The target was a tetratricopeptide repeat protein from Nostoc sp.

Target sequence: MQLGNTLVRQNRLSDAIATYQTALQFHPENFEIHLELAKTLEKDQKSDEAIAFYRCAIELNPDYSWLHKHLGDILAERGQINEASASYRHALQLQPRIL

Starting binder sequence: DEAQADLLRIFRFFFYVKDALLDARRRARGSGRSRRAYRRARRRVRRQLAEIREQVADIEGSDDDPDDAFDIIYEEIDEIEEDLEALFRELLDD

Modelled complex:
Amino acid sequence: MQLGNTLVRQNRLSDAIATYQTALQFHPENFEIHLELAKTLEKDQKSDEAIAFYRCAIELNPDYSWLHKHLGDILAERGQINEASASYRHALQLQPRIL
Amino acid sequence: DEAQADLLRIFRFFFYVKDALLDARRRARGSGRSRRAYRRARRRVRRQLAEIREQVADIEGSDDDPDDAFDIIYEEIDEIEEDLEALFRELLDD
């Protein structure tokens, strides 16, 4: 996991992805690994794979409003407007009121 | 389609405004400059909400979708207006 983060900083995205995938073999329900893998896949322009791992991360931490908002952003960029809207609606429901 | 893109833009706007209100509350200490800046922002947001109400009414009237999107939008507008007024009163009371 720390090696994967270092490789992302060095812009070695394919190596980072492989490192995270190996880490998932040992820690298959680790939220941070799924999240970092999804972010790295997105940076490597593998949006379909990134979406799948963002959805896995959401299953592990469903109350994280930012994840739903970010998934909505990716879906919108891909032209999936209806699904993007649904993701933003979830993100809105998770935001706290200021009162 | 164009209507769906408009709805997405509206949901994004709601998310941004709600996040900005949380930031404004954390920073606000009730100074005169803070209150004046907040009053300007509040007026701008209320104007945008009124424009959204008109925009949504046009979409609904032409050929609306039976899902809950419109009801959710109207509810969010009311919530944001309530939060705007609550924060404004909080800043005035200091």
């Amino acid at each position: 996991m720390q090696l994967g983060n270092t490789l992302v900083r060095q812009n070695r995205l394919s190596d980072a992805i492989a490192t995270y995938q190996t880490a998932l073999q040992f820690h298959p329900e680790n939220f941070e690994i799924h999240l970092e893998l999804a972010k790295t896949l997105e940076k490597d322009q593998k949006s379909d794979e990134a979406i799948a791992f963002y959805r896995c991360a959401i299953e592990l931490n469903p109350d994280y409003s930012w994840l739903h908002k970010h998934l909505g952003d990716i879906l919108a960029e891909r032209g999936q407007i209806n699904e993007a809207s649904a993701s933003y609606r979830h993100a809105l429901q998770l935001q706290p009121r200021i009162l | 389609d164009e209507a769906q893109a408009d709805l997405l833009r509206i949901f994004r706007f709601f998310f941004y405004v709600k996040d900005a209100l949380l930031d404004a509350r954390r920073r606000a200490r009730g100074s005169g400059r803070s209150r004046r800046a907040y009053r300007r922002a509040r007026r701008r947001v209320r104007r945008q909400l009124a424009e959204i109400r008109e925009q949504v009414a046009d979409i609904e009237g032409s050929d609306d979708d039976p899902d809950d999107a419109f009801d959710i939008i109207y509810e969010e507008i009311d919530e944001i207006e309530e939060d705007l007024e609550a924060l404004f009163r909080e800043l005035l009371d200091d």

All structures and binding effects described here were inferred by computation, and none was observed experimentally.

## Trial 1

The first binder swaps were F15->A, K18->L and D83->S. F15 had rested against target K69, Y88, A91, L92 and Q95, K18 against Q95, and D83 had formed a salt bridge with target R97. Computationally, the variant bound far less favorably than the parent sequence, here the starting design. No reliable pose emerged. Losing the large nonpolar side chain at position 15 plausibly contributed.

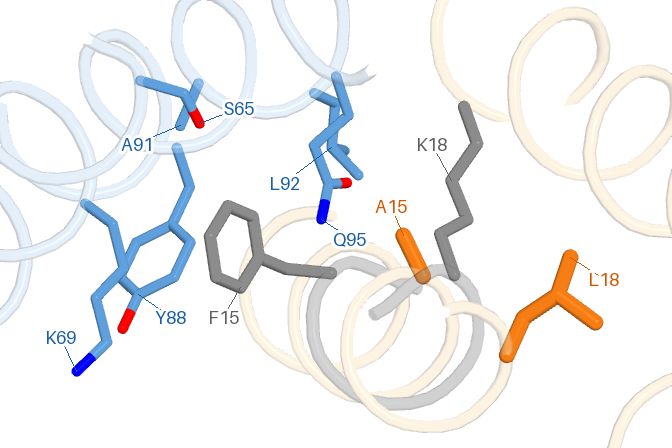
F15->A and K18->L laid onto the earlier pose near target Y88, L92 and Q95, with old side chains gray, new ones orange and target residues blue. Each close-up shows one of several predicted models, with close polar atoms joined by dashes; some don't hold up in repeat predictions, and the text doesn't count them.

## Trial 2

The binder received D68->E, D83->E and A86->G, at positions that had grazed target R89, paired with R97 and touched L99, respectively. Predicted affinity fell sharply, and the binder could not be placed with confidence. Charge was conserved, so the longer acidic side chains or a helix-weakening glycine may have been responsible.

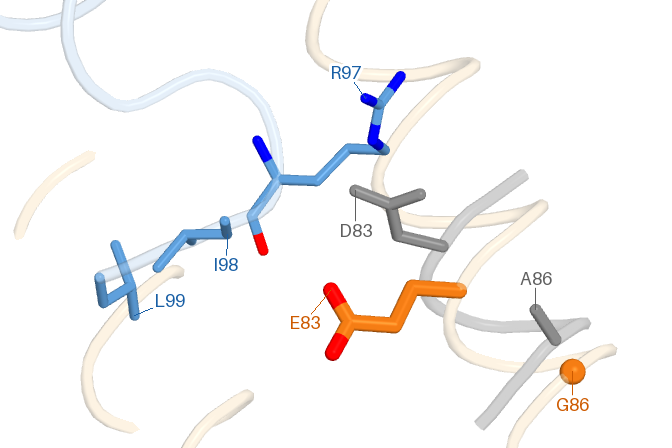
D83->E and A86->G beside target R97, I98 and L99.

## Trial 3

L8->A and L22->F altered the binder's first helix, where L8 had contacted target A76, I81, A84 and Y88, and L22 had met target I98. The prediction marked this as probably a worse binder. Its pose was uncertain, leaving the effects of the smaller and the bulkier side chain unresolved.

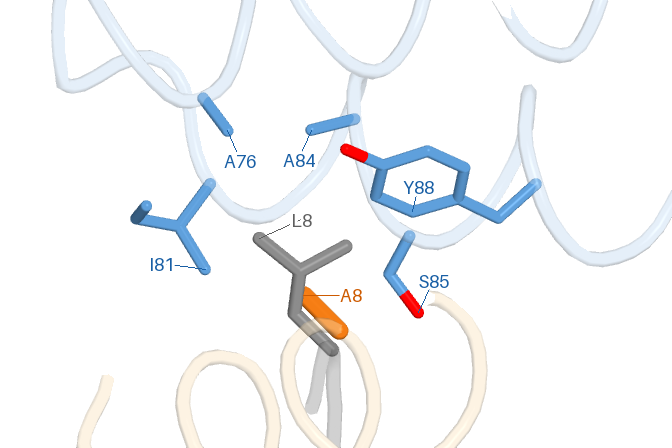
L8->A near target A76, I81, A84 and Y88.

## Trial 4

F15->M, D68->E and E82->N changed the binder's ring beside target Y88 and L92, its marginal contact with R89 and a salt bridge to R97. According to the prediction, the variant bound worse than the parent sequence. No dependable complex was obtained. Methionine's flexibility or the lost charge could have mattered.

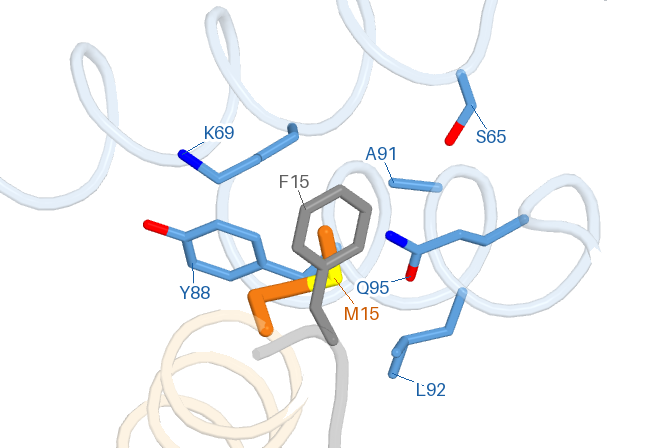
F15->M among target K69, Y88, L92 and Q95.

## Trial 5

The swaps were R12->L and D83->E. Binder R12 had paired with target D73 and leaned on Y88, while binder D83 had paired with target R97. Expected affinity dropped steeply, with no well-defined pose. Leucine cannot form a salt bridge, a possible cause, although D83->E had also featured in an earlier loss.

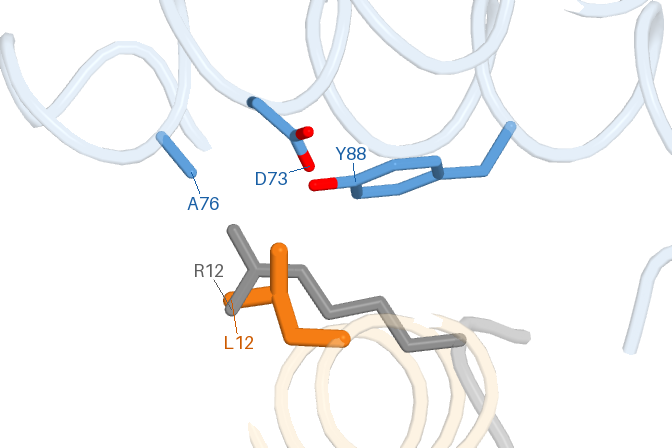
R12->L near target D73, A76 and Y88.

## Trial 6

The binder took Q4->E, F11->Y and F15->D. Q4 had touched target N82, and both phenylalanines had lain against target Y88 and L92. Computed binding compared very unfavorably with the parent sequence, and the placement was unreliable. A charge at position 15, facing largely nonpolar surface, seemed the likeliest cause.

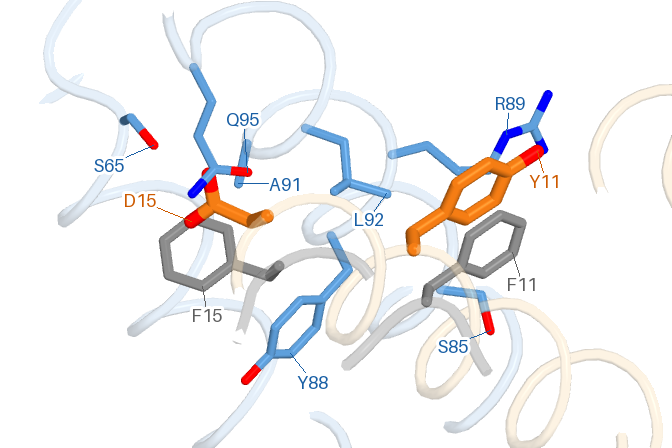
F15->D and F11->Y laid onto the earlier pose, with target Y88, R89, L92 and Q95.

## Trial 7

K18->Y, L22->I and D83->L replaced binder residues that had contacted target Q95, I98 and R97, respectively. The variant was assessed as probably a weaker binder. Its contacts could not be assigned, but removing an acid beside target R97 may have contributed.

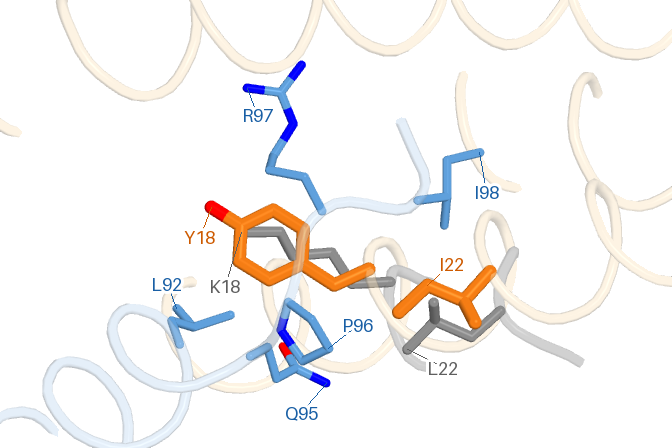
K18->Y and L22->I laid onto the earlier pose near target Q95, P96 and I98.

## Trial 8

The binder swaps were L8->V, L22->M and E76->D. L8 had sat against target A76, I81, A84 and Y88, L22 against I98, and E76 had only brushed L92. Predicted binding was about the same as for the parent sequence, which was retained.

In a shifted pose, binder V8 met target A84, S85 and Y88, while the other swapped residues made no lasting contact. A hydrogen bond from binder Q4 to target S85 and a salt bridge from binder E60 to target R89 may have offset lost bridges to R97.

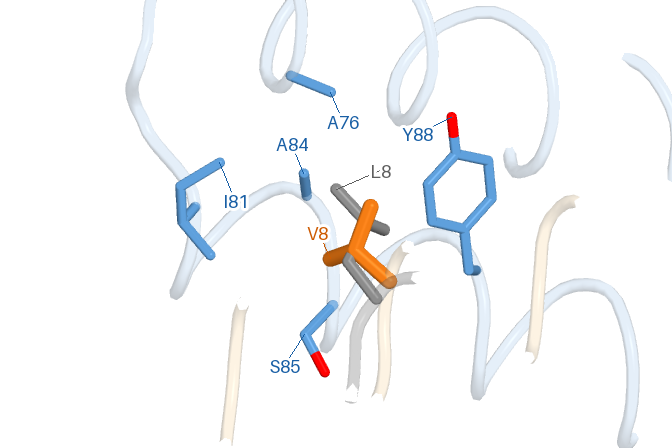
L8->V beside target A84, S85 and Y88.

## Trial 9

L21->Y and L87->F replaced binder leucines that had touched target I98, the former only faintly. Modelled affinity held roughly steady, and neither swap was kept. Neither ring engaged the target consistently. Binder E79 took over from D83 in a salt bridge with target R97, perhaps an even exchange.

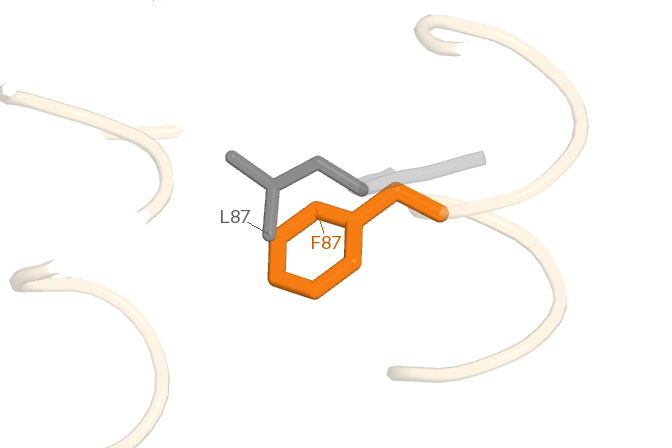
L87->F, with the old binder laid onto the new pose.

## Trial 10

The binder received F11->Y and L21->A. F11 had covered target S85, Y88, R89 and L92, and L21 had skimmed I98. Computationally, the variant bound more favorably, and it became the parent sequence. Y11 preserved the aromatic packing, and A21 lightly touched target L99. These nearly unchanged contacts did not explain the gain.

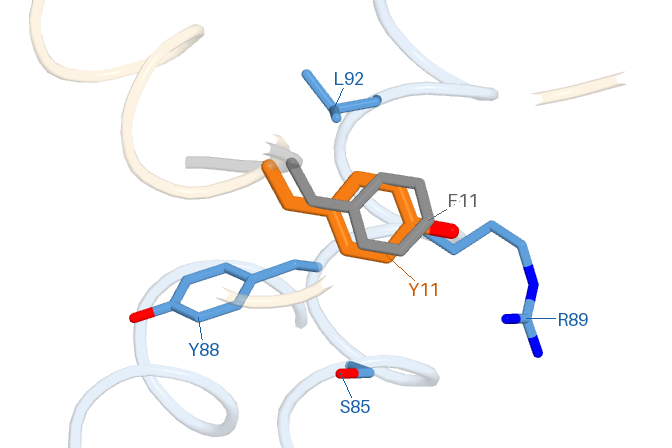
F11->Y against target S85, Y88, R89 and L92.

## Trial 11

The swaps were A5->R, L22->H and D71->A. In this parent sequence, binder A5 just reached target I81, while L22 and D71 had no persistent partners. Predicted affinity rose, and all three swaps were carried forward.

The pose moved, with binder R5 lying against target I81 and binder H22 grazing target L99. Binder L8 and R12 reached target A76, and R12 hydrogen-bonded to target Y88. Arginine's long aliphatic stem may have covered I81 better than alanine, although its effect was not isolated.

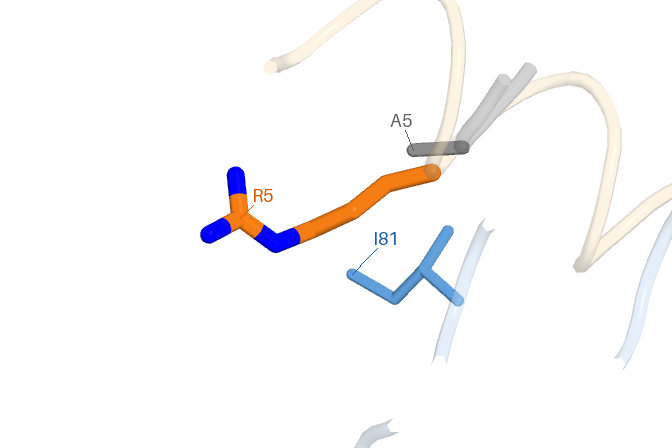
A5->R beside target I81.

## Trial 12

The binder took L8->K, F15->Y and I72->M. L8 and F15 had both adjoined target Y88, and I72 had touched target L92 and Q93. The prediction indicated a probably much worse binder, without a trustworthy pose. A lysine charge or tyrosine hydroxyl may have been poorly accommodated on this mostly nonpolar surface.

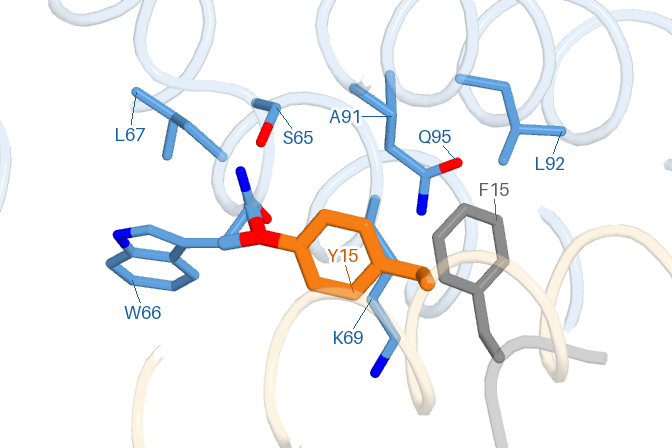
F15->Y near target K69, A91, L92 and Q95.

## Trial 13

The swaps were Q4->S, L8->P and D67->T. Binder Q4 had hydrogen-bonded to target N82, and L8 had occupied the patch around target A84. Binder loop residue D67 had formed a salt bridge with target R89 and a backbone hydrogen bond to Q93. According to the prediction, the variant bound far worse than the parent sequence.

Binder S4 scarcely reached target I81, T67 disengaged, and P8 kept leucine's neighbors. Proline, which lacks a backbone hydrogen-bond donor, may nonetheless have strained the helix.

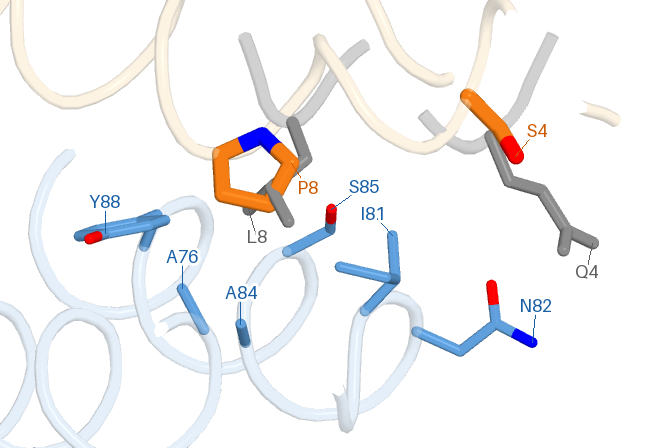
L8->P and Q4->S near target I81, N82, A84 and Y88.

## Trial 14

F15->A was combined with A41->I. Binder F15 had contacted target K69, Y88, A91 and L92, whereas A41, in the binder's second helix, had no regular target contact. Expected affinity fell greatly, and no credible pose remained. Lost packing at position 15 was the more likely cause.

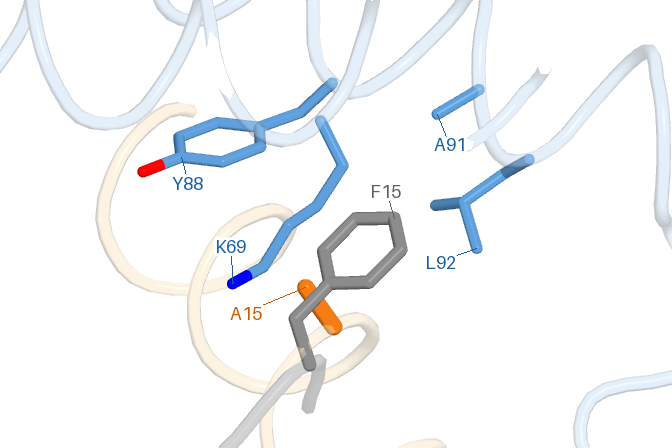
F15->A among target K69, Y88, A91 and L92.

## Trial 15

Q4->M, Y11->P and D67->E altered the binder's hydrogen-bond partner for target N82, its ring against Y88 and L92, and its acid beside R89. Computationally, the variant bound far less favorably than the parent sequence and could not be reliably placed. Proline probably both removed packing and disturbed the first helix.

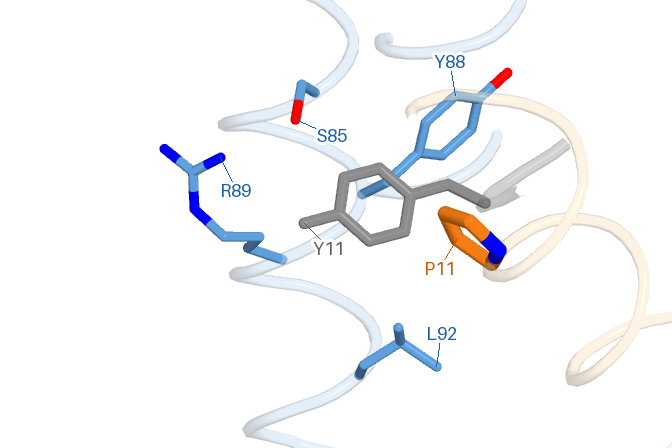
Y11->P beside target S85, Y88, R89 and L92.

## Trial 16

The binder swaps were D67->R, I72->L and I73->Q. D67 had engaged target R89 and Q93, and both isoleucines had touched target L92. The variant was rated as probably a much poorer binder. The pose changed, all three positions disengaged, and binder P66 and A69 left target R89, although binder F14 reached target I98. Repulsion from R89 or reduced coverage of L92 could explain the result.

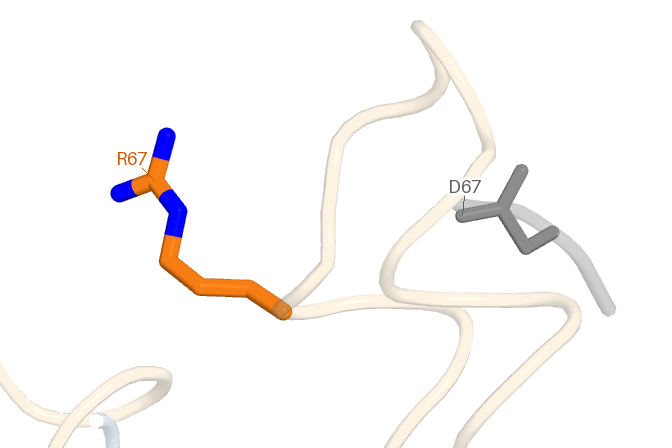
D67->R, with the old binder laid onto the new pose.

## Trial 17

Q4->A and D67->T replaced the binder's partners for target N82 and for R89 and Q93, respectively. Predicted binding differed little from that of the parent sequence, which stayed in place. Binder A4 made only glancing contacts and T67 no stable ones, while binder D68 gained a hydrogen bond to target Q93. The original polar contacts thus appeared dispensable, further implicating proline in trial 13.

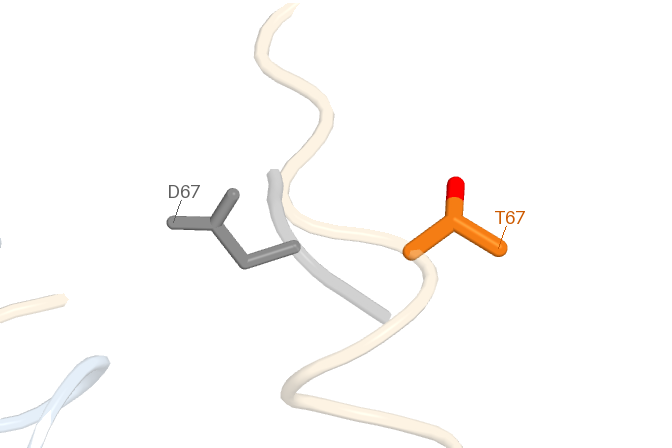
D67->T, with the old binder laid onto the new pose.

## Trial 18

The binder received R5->W, R12->A and D67->Y. R5 had touched target I81, R12 had contacted A76 and hydrogen-bonded to Y88, and D67 had paired with R89. Modelled affinity declined steeply.

In a displaced pose, binder W5 still met target I81, but A12 hardly reached target Y88 and binder Y67 lost contact. Because an earlier variant had tolerated losing D67, truncating R12 was a plausible cause.

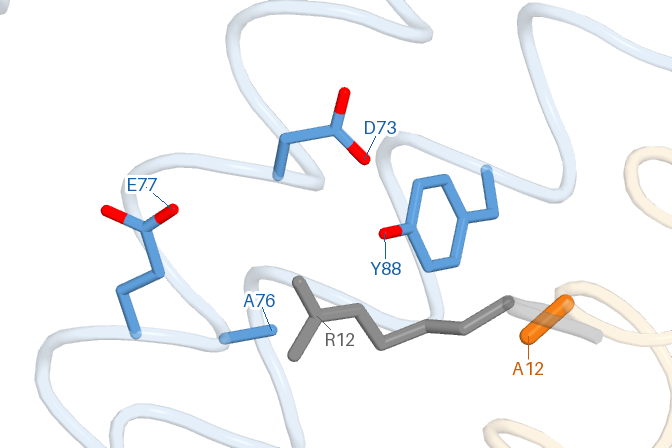
R12->A near target D73, A76 and Y88.

## Trial 19

The binder swaps were L8->A, F14->A and F15->I. L8 had contacted target A76, I81, A84 and Y88, F14 had touched L92, and F15 had met K69, Y88, A91 and L92. The prediction marked the variant as probably a better binder, and it became the parent sequence.

After a shift in pose, binder A8 met target S85 and Y88, and A14 still touched L92. I15 kept phenylalanine's partners and added packing and a backbone hydrogen bond with target Q95. Binder K18 hydrogen-bonded to the Q95 backbone, and binder R12 traded its hydrogen bond to target Y88 for a salt bridge with D73, despite nearing the like-charged target K69. The smaller side chains may together have let the helix settle differently.

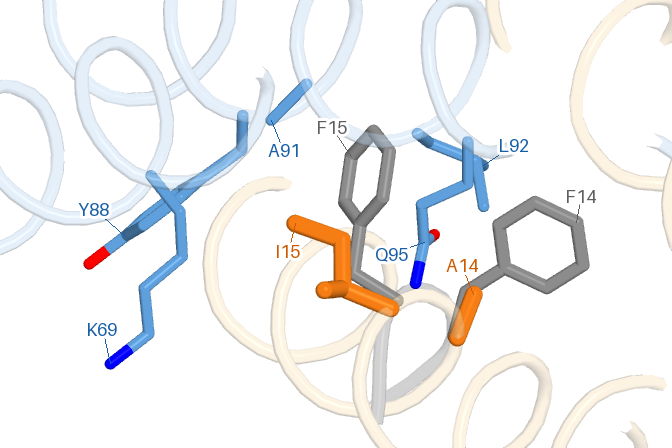
F15->I and F14->A near target Y88, L92 and Q95, with the old binder laid onto the new pose.

## Final design

The best design came from trial 19 and carried A5->R, L8->A, F11->Y, F14->A, F15->I, L21->A, L22->H and D71->A. It was predicted to bind far better than the starting design, with a confidently modelled interface.

Final binder sequence: DEAQRDLARIYRFAIYVKDAAHDARRRARGSGRSRRAYRRARRRVRRQLAEIREQVADIEGSDDDPDDAFAIIYEEIDEIEEDLEALFRELLDD

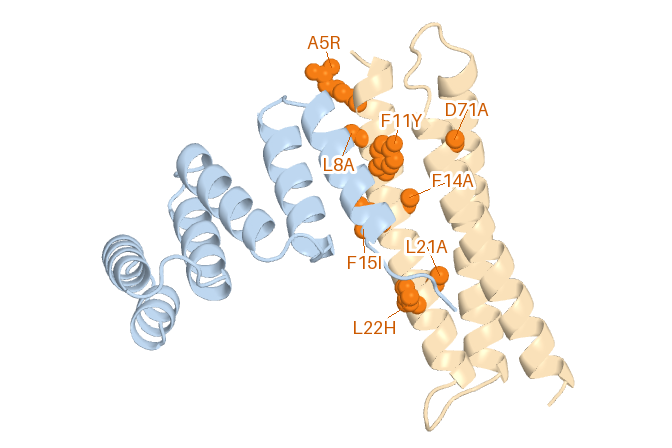
The final complex, with the target pale blue, the binder pale orange and side chains differing from the start as orange spheres.

## What the predictions favored

The predictions favored a binder whose first helix covered target Y88 and L92, with an aromatic residue at position 11 and a substantial hydrophobic one at 15. Phenylalanine or isoleucine served at 15, whereas variants with alanine, aspartate, methionine or tyrosine fared worse. Position 8 accepted leucine, valine or alanine, depending on the accompanying swaps. Arginine was favored at 12, near target D73 and Y88, and was retained at 5, against target I81.

Along the target's terminal loop, the favored design offered hydrogen bonds from binder K18, D19, H22 and R25. Its third helix presented the acids E79, E82 and D83 to target R97. Every variant replacing D83 had poorer predicted binding, although its salt bridge could be lost without evident cost.

The predictions argued against proline in the first helix, charge at binder positions 8 or 15, and removal of R12. Since swaps were always tested in combination, these preferences for individual positions remained inferences.